# Substitutions in a minibinder against an archaeal SCP2 domain-containing protein

The target is an SCP2 domain-containing protein from Archaea.

Target sequence: MAEFETLEDCLKEMERRYNETEKVRKKLSKFDDPIQMHFQDTDRNVLLLINKDQGIEIKDKTADESAPIKIEFTNEQVMLDLFNEEIGGVKAYSSGKIKIVEGNMRKLMRLRSLMF

Starting minibinder sequence: ELAEKLPEFFELAKEYLGDEDNPFVNEFYKLVMADAENGDFEDIEDDLEDVAEAVLEELRNQGDEELAEEYMEEVQEMKEEIAEILEEIEEEQ

Predicted structure:
Amino acid sequence: MAEFETLEDCLKEMERRYNETEKVRKKLSKFDDPIQMHFQDTDRNVLLLINKDQGIEIKDKTADESAPIKIEFTNEQVMLDLFNEEIGGVKAYSSGKIKIVEGNMRKLMRLRSLMF
Amino acid sequence: ELAEKLPEFFELAKEYLGDEDNPFVNEFYKLVMADAENGDFEDIEDDLEDVAEAVLEELRNQGDEELAEEYMEEVQEMKEEIAEILEEIEEEQ
């Protein structure tokens, strides 16, 4: 049973988790910064906007060079593997499949509740 | 004291992950210790919860359910001990 087959499937699930899970919203309530995700294999950019008053907005194929949080993924498959539970977040980071270009580990870990 | 317990918390994570130089744990540890040294305690409990959840999920992903249960019991005790220390610090301020 393949639950997540495309990056788009994962992005929809992030939105669902945010909208339906109070714990997730609470962990992200201090975020007011755009998050730039970049997938190196397809050169695809996804801009994530989170605000406790405005909610979540995920802009596919959208970049913001000034984003204070920038996360690099080796490929889109990393995201699929995370959502399908084929790889753990600790392993994905420690093996270099996820890199923090801008921001810090605390920022990445708060976002973790959308992806793991 | 907090300066002694926080290192122990992060060393437990590395012990259970089997990776003494785990960059995920080490990078998070540096952020938490810097906050503690500056008297910024507001994020520490949330940070510890994030570390514990991530490690637990990693152990379960590896199929090590018994190890995951052992970690959960030990890390919960450490979290409670640290929470008590943080409460005492808050009362002194």

All structures and effects on binding described here are computational predictions, not measurements.

## The binder's second and third helices

The first substitution, Glu58→Gln in binder helix 3, is predicted to improve binding over the starting design. Both side chains lie against target Gly88, Val90 and Lys91 and hydrogen-bond to the backbone of the latter two, but glutamine also bonds to the backbone of Gly89, as binder Glu57 now does. An amide can donate as well as accept hydrogen bonds, which may suit this exposed backbone better than a carboxylate. The variant becomes the reference, the best design so far, on which new substitutions are made and judged.

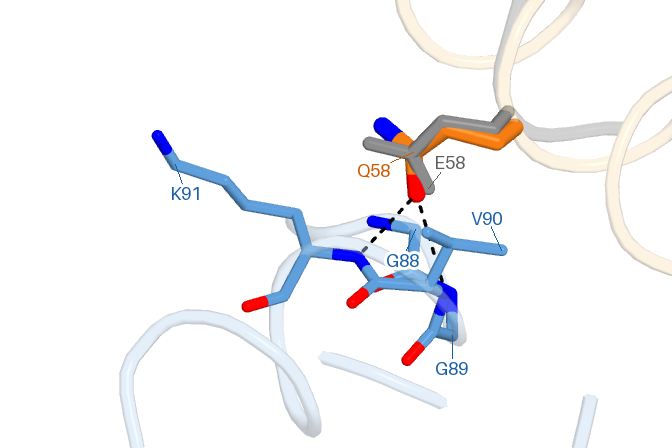
Glu58→Gln, with the old side chain in gray, the new one in orange, and target Gly88, Gly89, Val90 and Lys91 in blue. These views use one predicted model apiece and draw its polar contacts as dashes; some don't hold up in repeat predictions, and the text doesn't count them.

With Phe24→Leu in helix 2, the binder is predicted to bind more tightly. Leucine keeps the phenylalanine's contacts with target Val90, Met105 and Met109 and adds Tyr93, which binder Pro23 now reaches too. Farther away, binder Glu49 gains a salt bridge to target Lys23. The smaller, branched side chain probably fits this hydrophobic patch more closely, and Leu24 is carried forward.

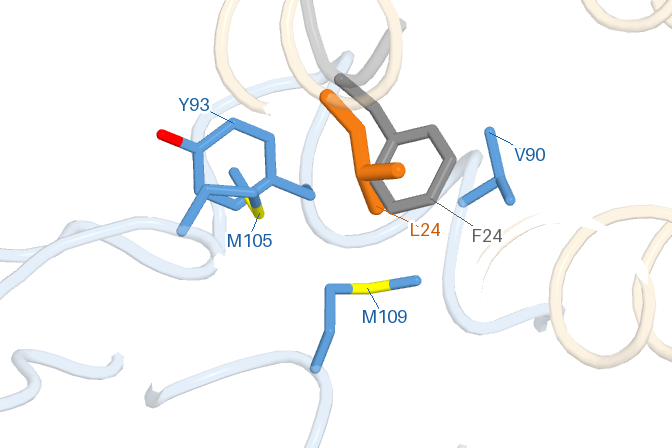
Phe24→Leu among target Val90, Tyr93, Met105 and Met109.

Ala3→Pro + Leu31→Glu + Val51→Leu + Asn61→Val is computed to be favorable. In helix 2, Glu31 stays against target Asn104 and Met105 and trades the leucine's packing on Arg106 for hydrogen bonds to the backbone of Met105 and Arg106. In helix 3, Val61 gives up the asparagine's hydrogen bonds to the target backbone and rests on Glu85, Ile87 and Gly88. Position 3 has no lasting target contact, position 51 only grazes target Met109, and binder Asp43 loses a salt bridge to target Arg110. No single substitution can be credited, and all four enter the reference.

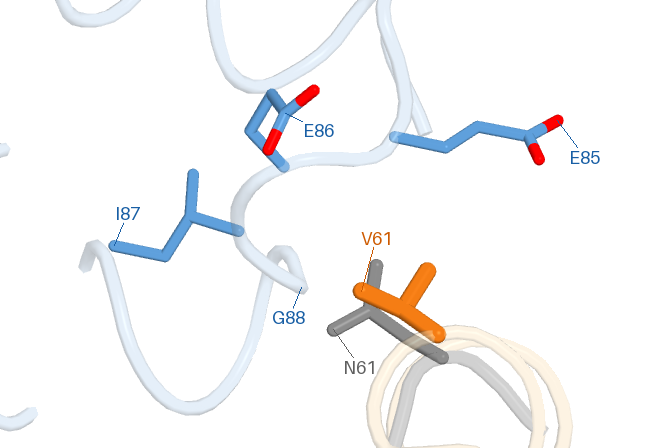
Asn61→Val beside target Glu85, Glu86, Ile87 and Gly88.

## Around target Arg106

Asp35→Ala, in helix 2, leaves predicted binding essentially unchanged. The salt bridge to target Arg106 disappears, while binder Glu31 and Val32 come to lie against that arginine and may compensate. The reference keeps Asp35.

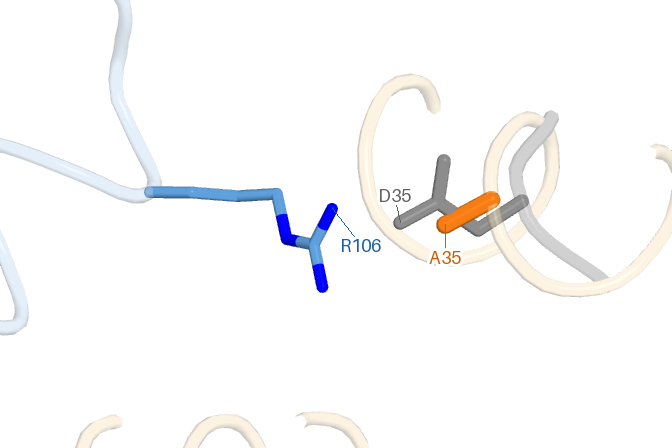
Asp35→Ala beside target Arg106.

Phe28→Tyr + Glu31→Tyr + Asp35→Trp + Val61→Tyr is predicted to impair binding severely and is not kept. Position 28 retains target Met105 and Met109 but loses Arg106, Tyr31 lacks the glutamate's backbone hydrogen bonds, and Trp35 replaces a salt bridge with a glancing contact. Binder Leu24 also parts from target Met105. Tyr61 does gain hydrogen bonds to the backbone of target Glu86 and Ile87. The added bulk may unseat helix 2, although the individual effects cannot be separated.

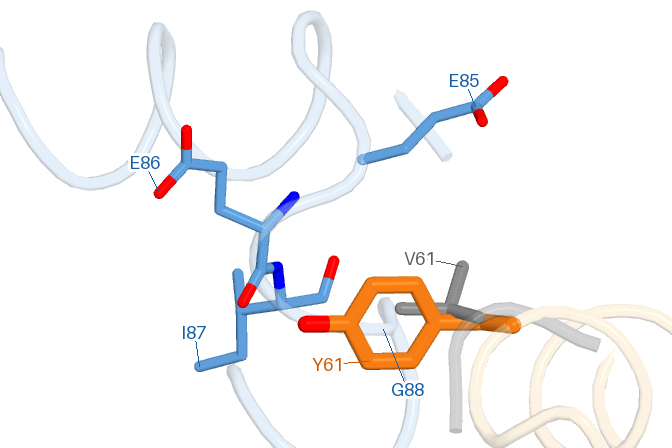
Val61→Tyr beside target Glu85, Glu86, Ile87 and Gly88.

## Helix 4 and the end of helix 3

Met72→Leu is computed to be neutral. Neither side chain makes a lasting contact with the target from this helix 4 position, and the methionine stays.

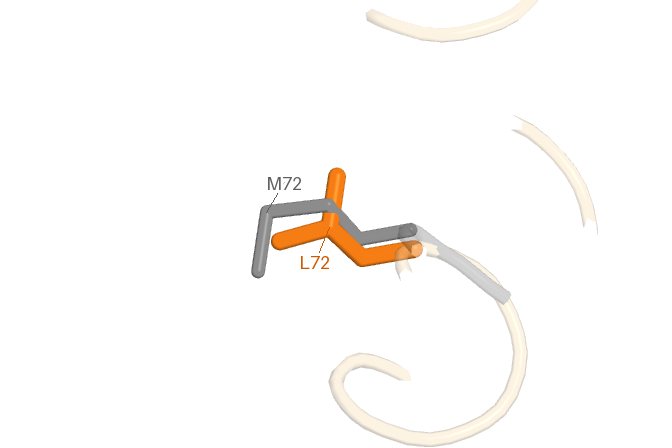
Met72→Leu, with no target residue near enough to draw.

Ile85→Glu, also in helix 4, makes no appreciable difference to predicted binding and is not adopted. A charge replaces a hydrophobic group, but neither residue engages the target, which probably explains the indifference.

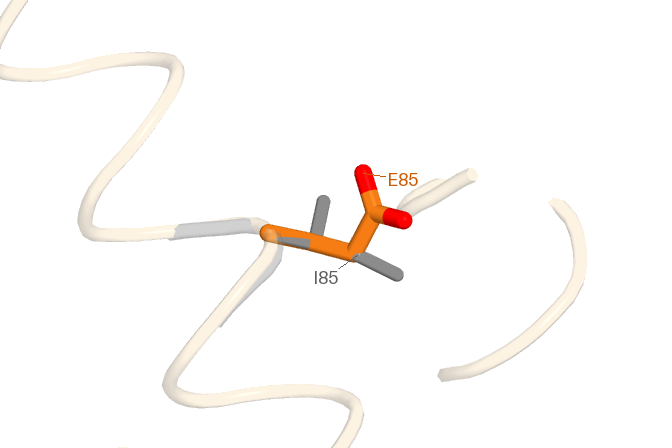
Ile85→Glu, with no target residue close enough to show.

The helix 3 variant Glu57→Asn is predicted to bind about as tightly as the reference. Asparagine loses the contact with target Gly88 but preserves the hydrogen bond to the Gly89 backbone and the packing against Phe116. A negative charge therefore seems unnecessary here, though Glu57 remains in the reference.

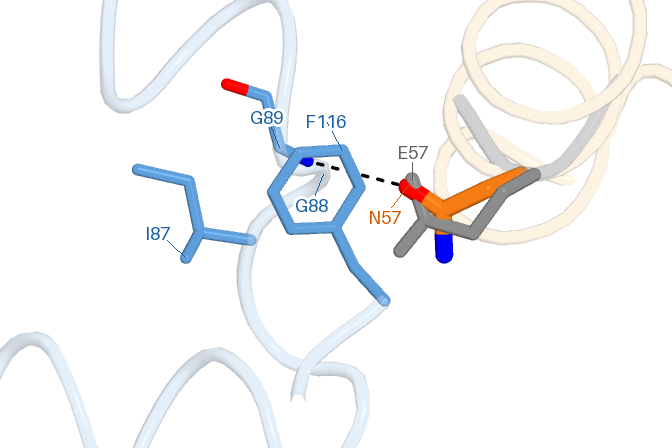
Glu57→Asn with target Ile87, Gly88, Gly89 and Phe116.

## From helix 1 into helix 2

Asn22→Gln + Leu24→Glu + Glu27→Ile + Phe28→Ile is computed to be strongly unfavorable and is discarded. The variant cannot be placed reliably on the target, so its contacts are unknown. In the reference, loop residue Asn22 only skims target Val90 and Ser94, Glu27 leans on Met105, and Leu24 and Phe28 together cover Met105 and Met109. Putting a charge into that hydrophobic patch while removing the adjacent aromatic ring is a plausible cause, but neither change is tested alone.

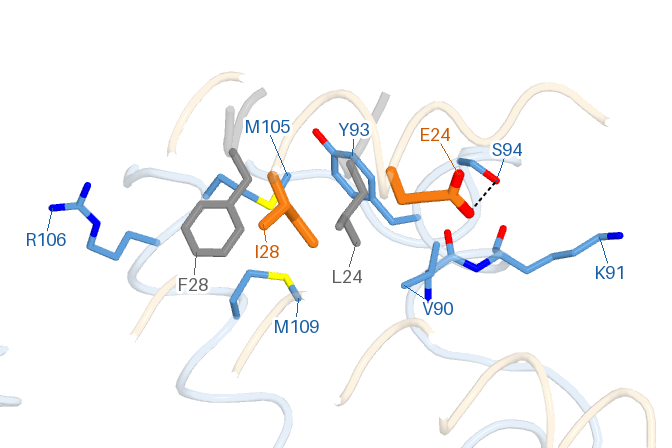
Leu24→Glu + Phe28→Ile with target Val90, Lys91, Tyr93, Ser94, Met105, Arg106 and Met109.

For Tyr16→Phe in helix 1, predicted binding is about the same. The position has no persistent target contact with or without its hydroxyl, and the reference retains tyrosine.

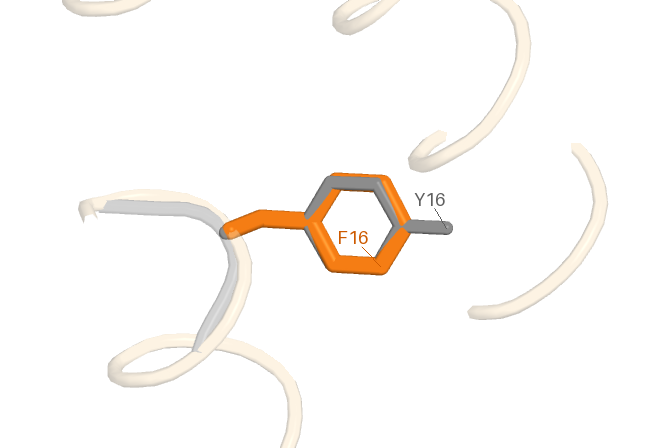
Tyr16→Phe, with no target residue within drawing distance.

Leu17→Val + Glu27→Tyr + Asp46→Trp + Glu49→Asp is computed to be neutral overall. The shorter Val17 scarcely reaches target Val90, and binder Leu24 loses that contact, while Tyr27 rests on target Met105 as the glutamate does. In helix 3, Trp46 settles against target Lys27, and Asp49 forms salt bridges with Lys27 as well as Lys23. Losses at the hydrophobic patch may offset gains at the lysines. None of these substitutions is carried forward.

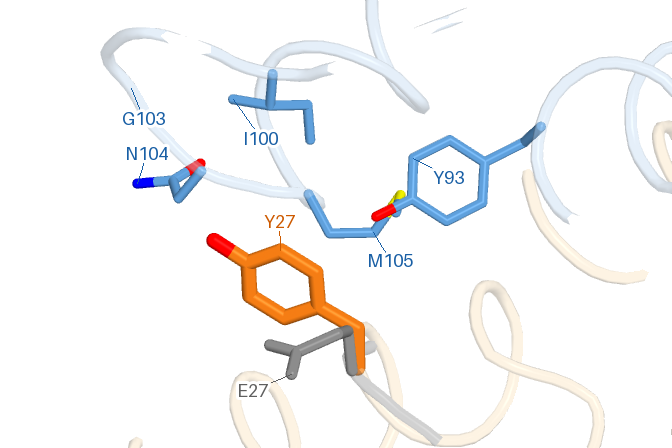
Glu27→Tyr with target Tyr93, Ile100, Gly103, Asn104 and Met105.

## The charged flank of the interface

Asn22→Asp + Asp35→Ala + Asp43→Gly + Glu57→His has little net effect on predicted binding, so the reference stands. Ala35 and Gly43 forfeit salt bridges to target Arg106 and Lys30, respectively, and His57 keeps target Phe116 but loses Gly88 and the bond to Gly89. In exchange, Asp22 hydrogen-bonds to target Ser94, and binder Glu42 takes over the pairing with Lys30. Neighbouring acidic residues thus appear able to stand in for one another.

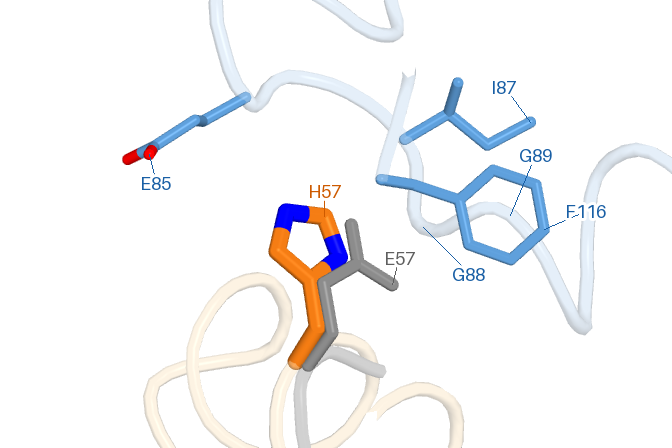
Glu57→His with target Glu85, Ile87, Gly88, Gly89 and Phe116.

Asp35→Glu is predicted neither to improve nor to impair binding. The longer acid keeps the salt bridge to target Arg106 and also lies along its side chain, and binder Asp43 gains a salt bridge to the same arginine. These extra contacts bring no evident benefit, and the substitution is not retained.

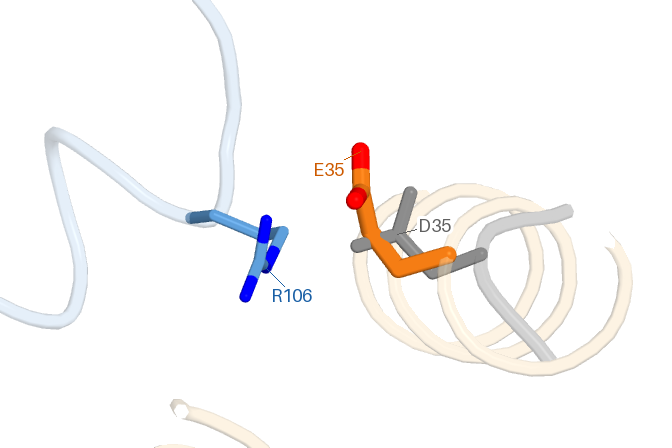
Asp35→Glu next to target Arg106.

With Asp35→Leu, computed binding stays level and the reference is unchanged. Leucine replaces the salt bridge with packing against target Arg106. Since alanine, glutamate and leucine each match aspartate, this ion pair probably contributes little, perhaps because water competes for both charges.

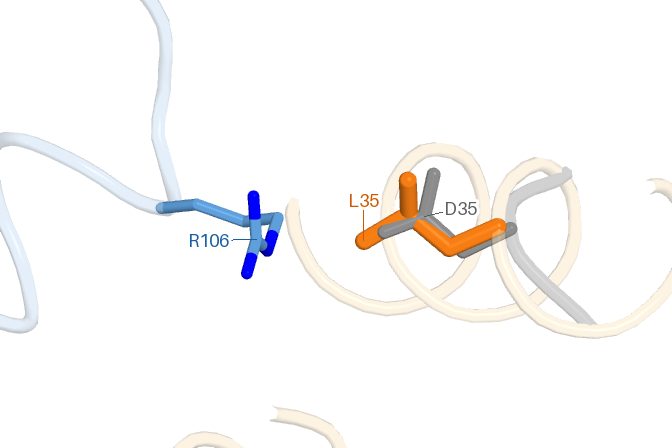
Asp35→Leu next to target Arg106.

## The middle of helices 2 and 3

The helix 3 variant Ala54→Arg is predicted to bind far more weakly and is set aside. Alanine makes only slight contact with target Val90, Met109 and Arg112, and with arginine no dependable bound arrangement emerges. The likely reason is that a long cationic side chain finds too little room here and is repelled by target Arg112. A residue with little contact can apparently matter because it is small.

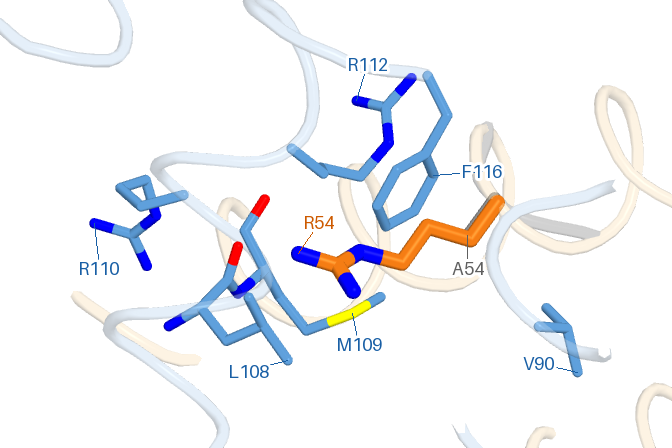
Ala54→Arg laid onto the reference pose, with target Val90, Leu108, Met109, Arg110, Arg112 and Phe116.

Glu31→Gln + Val32→Leu + Asp43→Asn + Val55→Ile is computed to be unfavorable and is not adopted. Gln31 keeps the hydrogen bond to the backbone of target Arg106 but loses both its bond and its packing with Met105. Asn43 still touches target Arg106 but has no salt bridge to Lys30, while Leu32 and Ile55 merely brush target Arg106 and Val90, respectively. Removing two negative charges opposite a basic surface may be responsible, though the variant isolates neither.

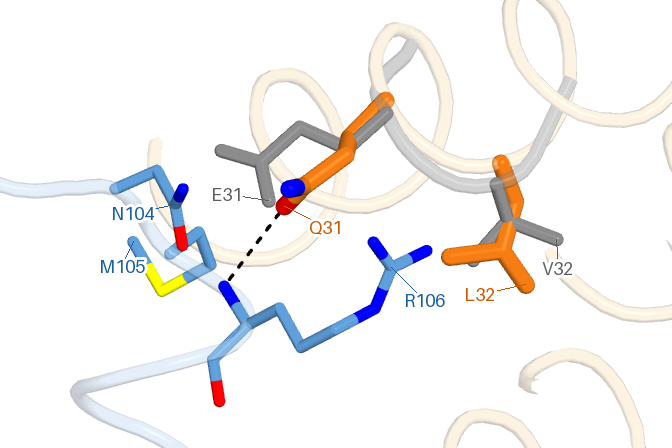
Glu31→Gln + Val32→Leu with target Asn104, Met105 and Arg106.

Leu17→Ile + Glu31→Tyr + Glu53→Trp + Ala54→Asp is predicted to impair binding greatly, and the reference is kept. Ile17 maintains the contact with target Val90, but Tyr31 touches only Asn104, without the backbone hydrogen bonds, and binder Leu24 loses target Met105. Trp53 gives up salt bridges to target Lys23, Lys27 and Arg112 for a faint contact with Phe116. Asp54 pairs with target Arg112, yet it also brings a charge against hydrophobic Met109. The changes at positions 31, 53 and 54 could all contribute.

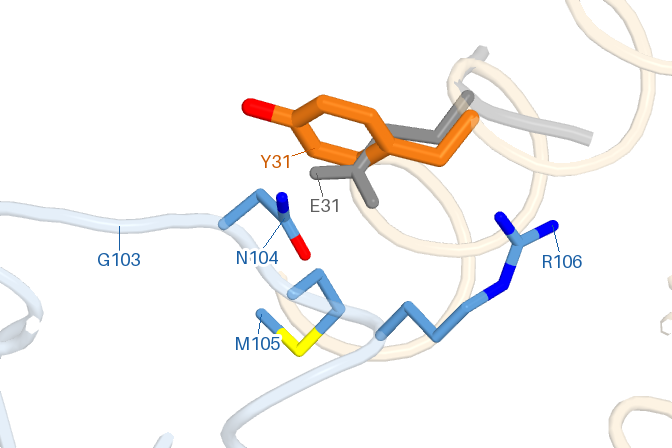
Glu31→Tyr with target Gly103, Asn104, Met105 and Arg106.

## The interface as a whole

The best design carries Ala3→Pro + Phe24→Leu + Leu31→Glu + Val51→Leu + Glu58→Gln + Asn61→Val. It is predicted to bind far more tightly than the starting design, and its interface is modelled with confidence.

Final sequence: ELPEKLPEFFELAKEYLGDEDNPLVNEFYKEVMADAENGDFEDIEDDLEDLAEAVLEQLRVQGDEELAEEYMEEVQEMKEEIAEILEEIEEEQ

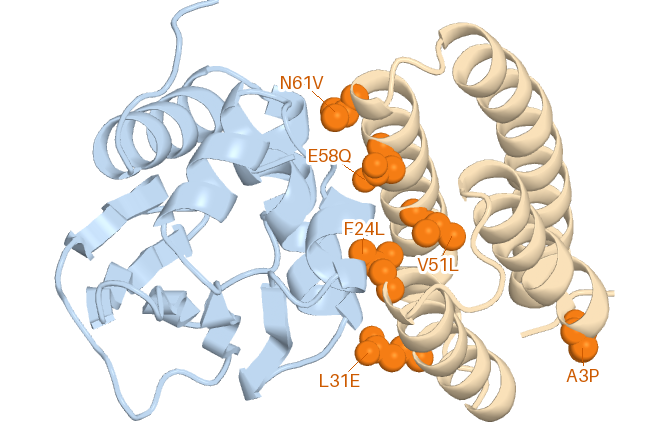
The final complex, with the target in pale blue, the binder in pale orange and side chains that differ from the start as orange spheres.

The predictions favor a binder that covers target Val90, Tyr93, Met105 and Met109 with hydrophobic side chains, here Leu17, Pro23, Leu24 and Phe28, with leucine preferred to phenylalanine at position 24. On either side of this patch, they favor hydrogen bonds to the target backbone: glutamine over glutamate at binder position 58, and probably glutamate at 31. Only Leu24 and Gln58 show a predicted gain as single substitutions. The case for Glu31 is indirect, since every variant that replaces it is computed to be unfavorable but also carries other changes.

Along binder helix 3, the acidic residues Asp43, Asp47, Glu49, Asp50 and Glu53 complement the target's lysines and arginines and seem worth keeping as a group, while Val61 supplies packing near target Ile87. Binder positions 35 and 57 tolerate the single substitutions tried, as do 16, 72 and 85 outside the interface.

The predictions argue against arginine at binder position 54, which is probably best left small and uncharged. On the less direct evidence of combined substitutions, they also discourage a charge at 24, replacement of Phe28, and bulky aromatic residues at 31 or 53.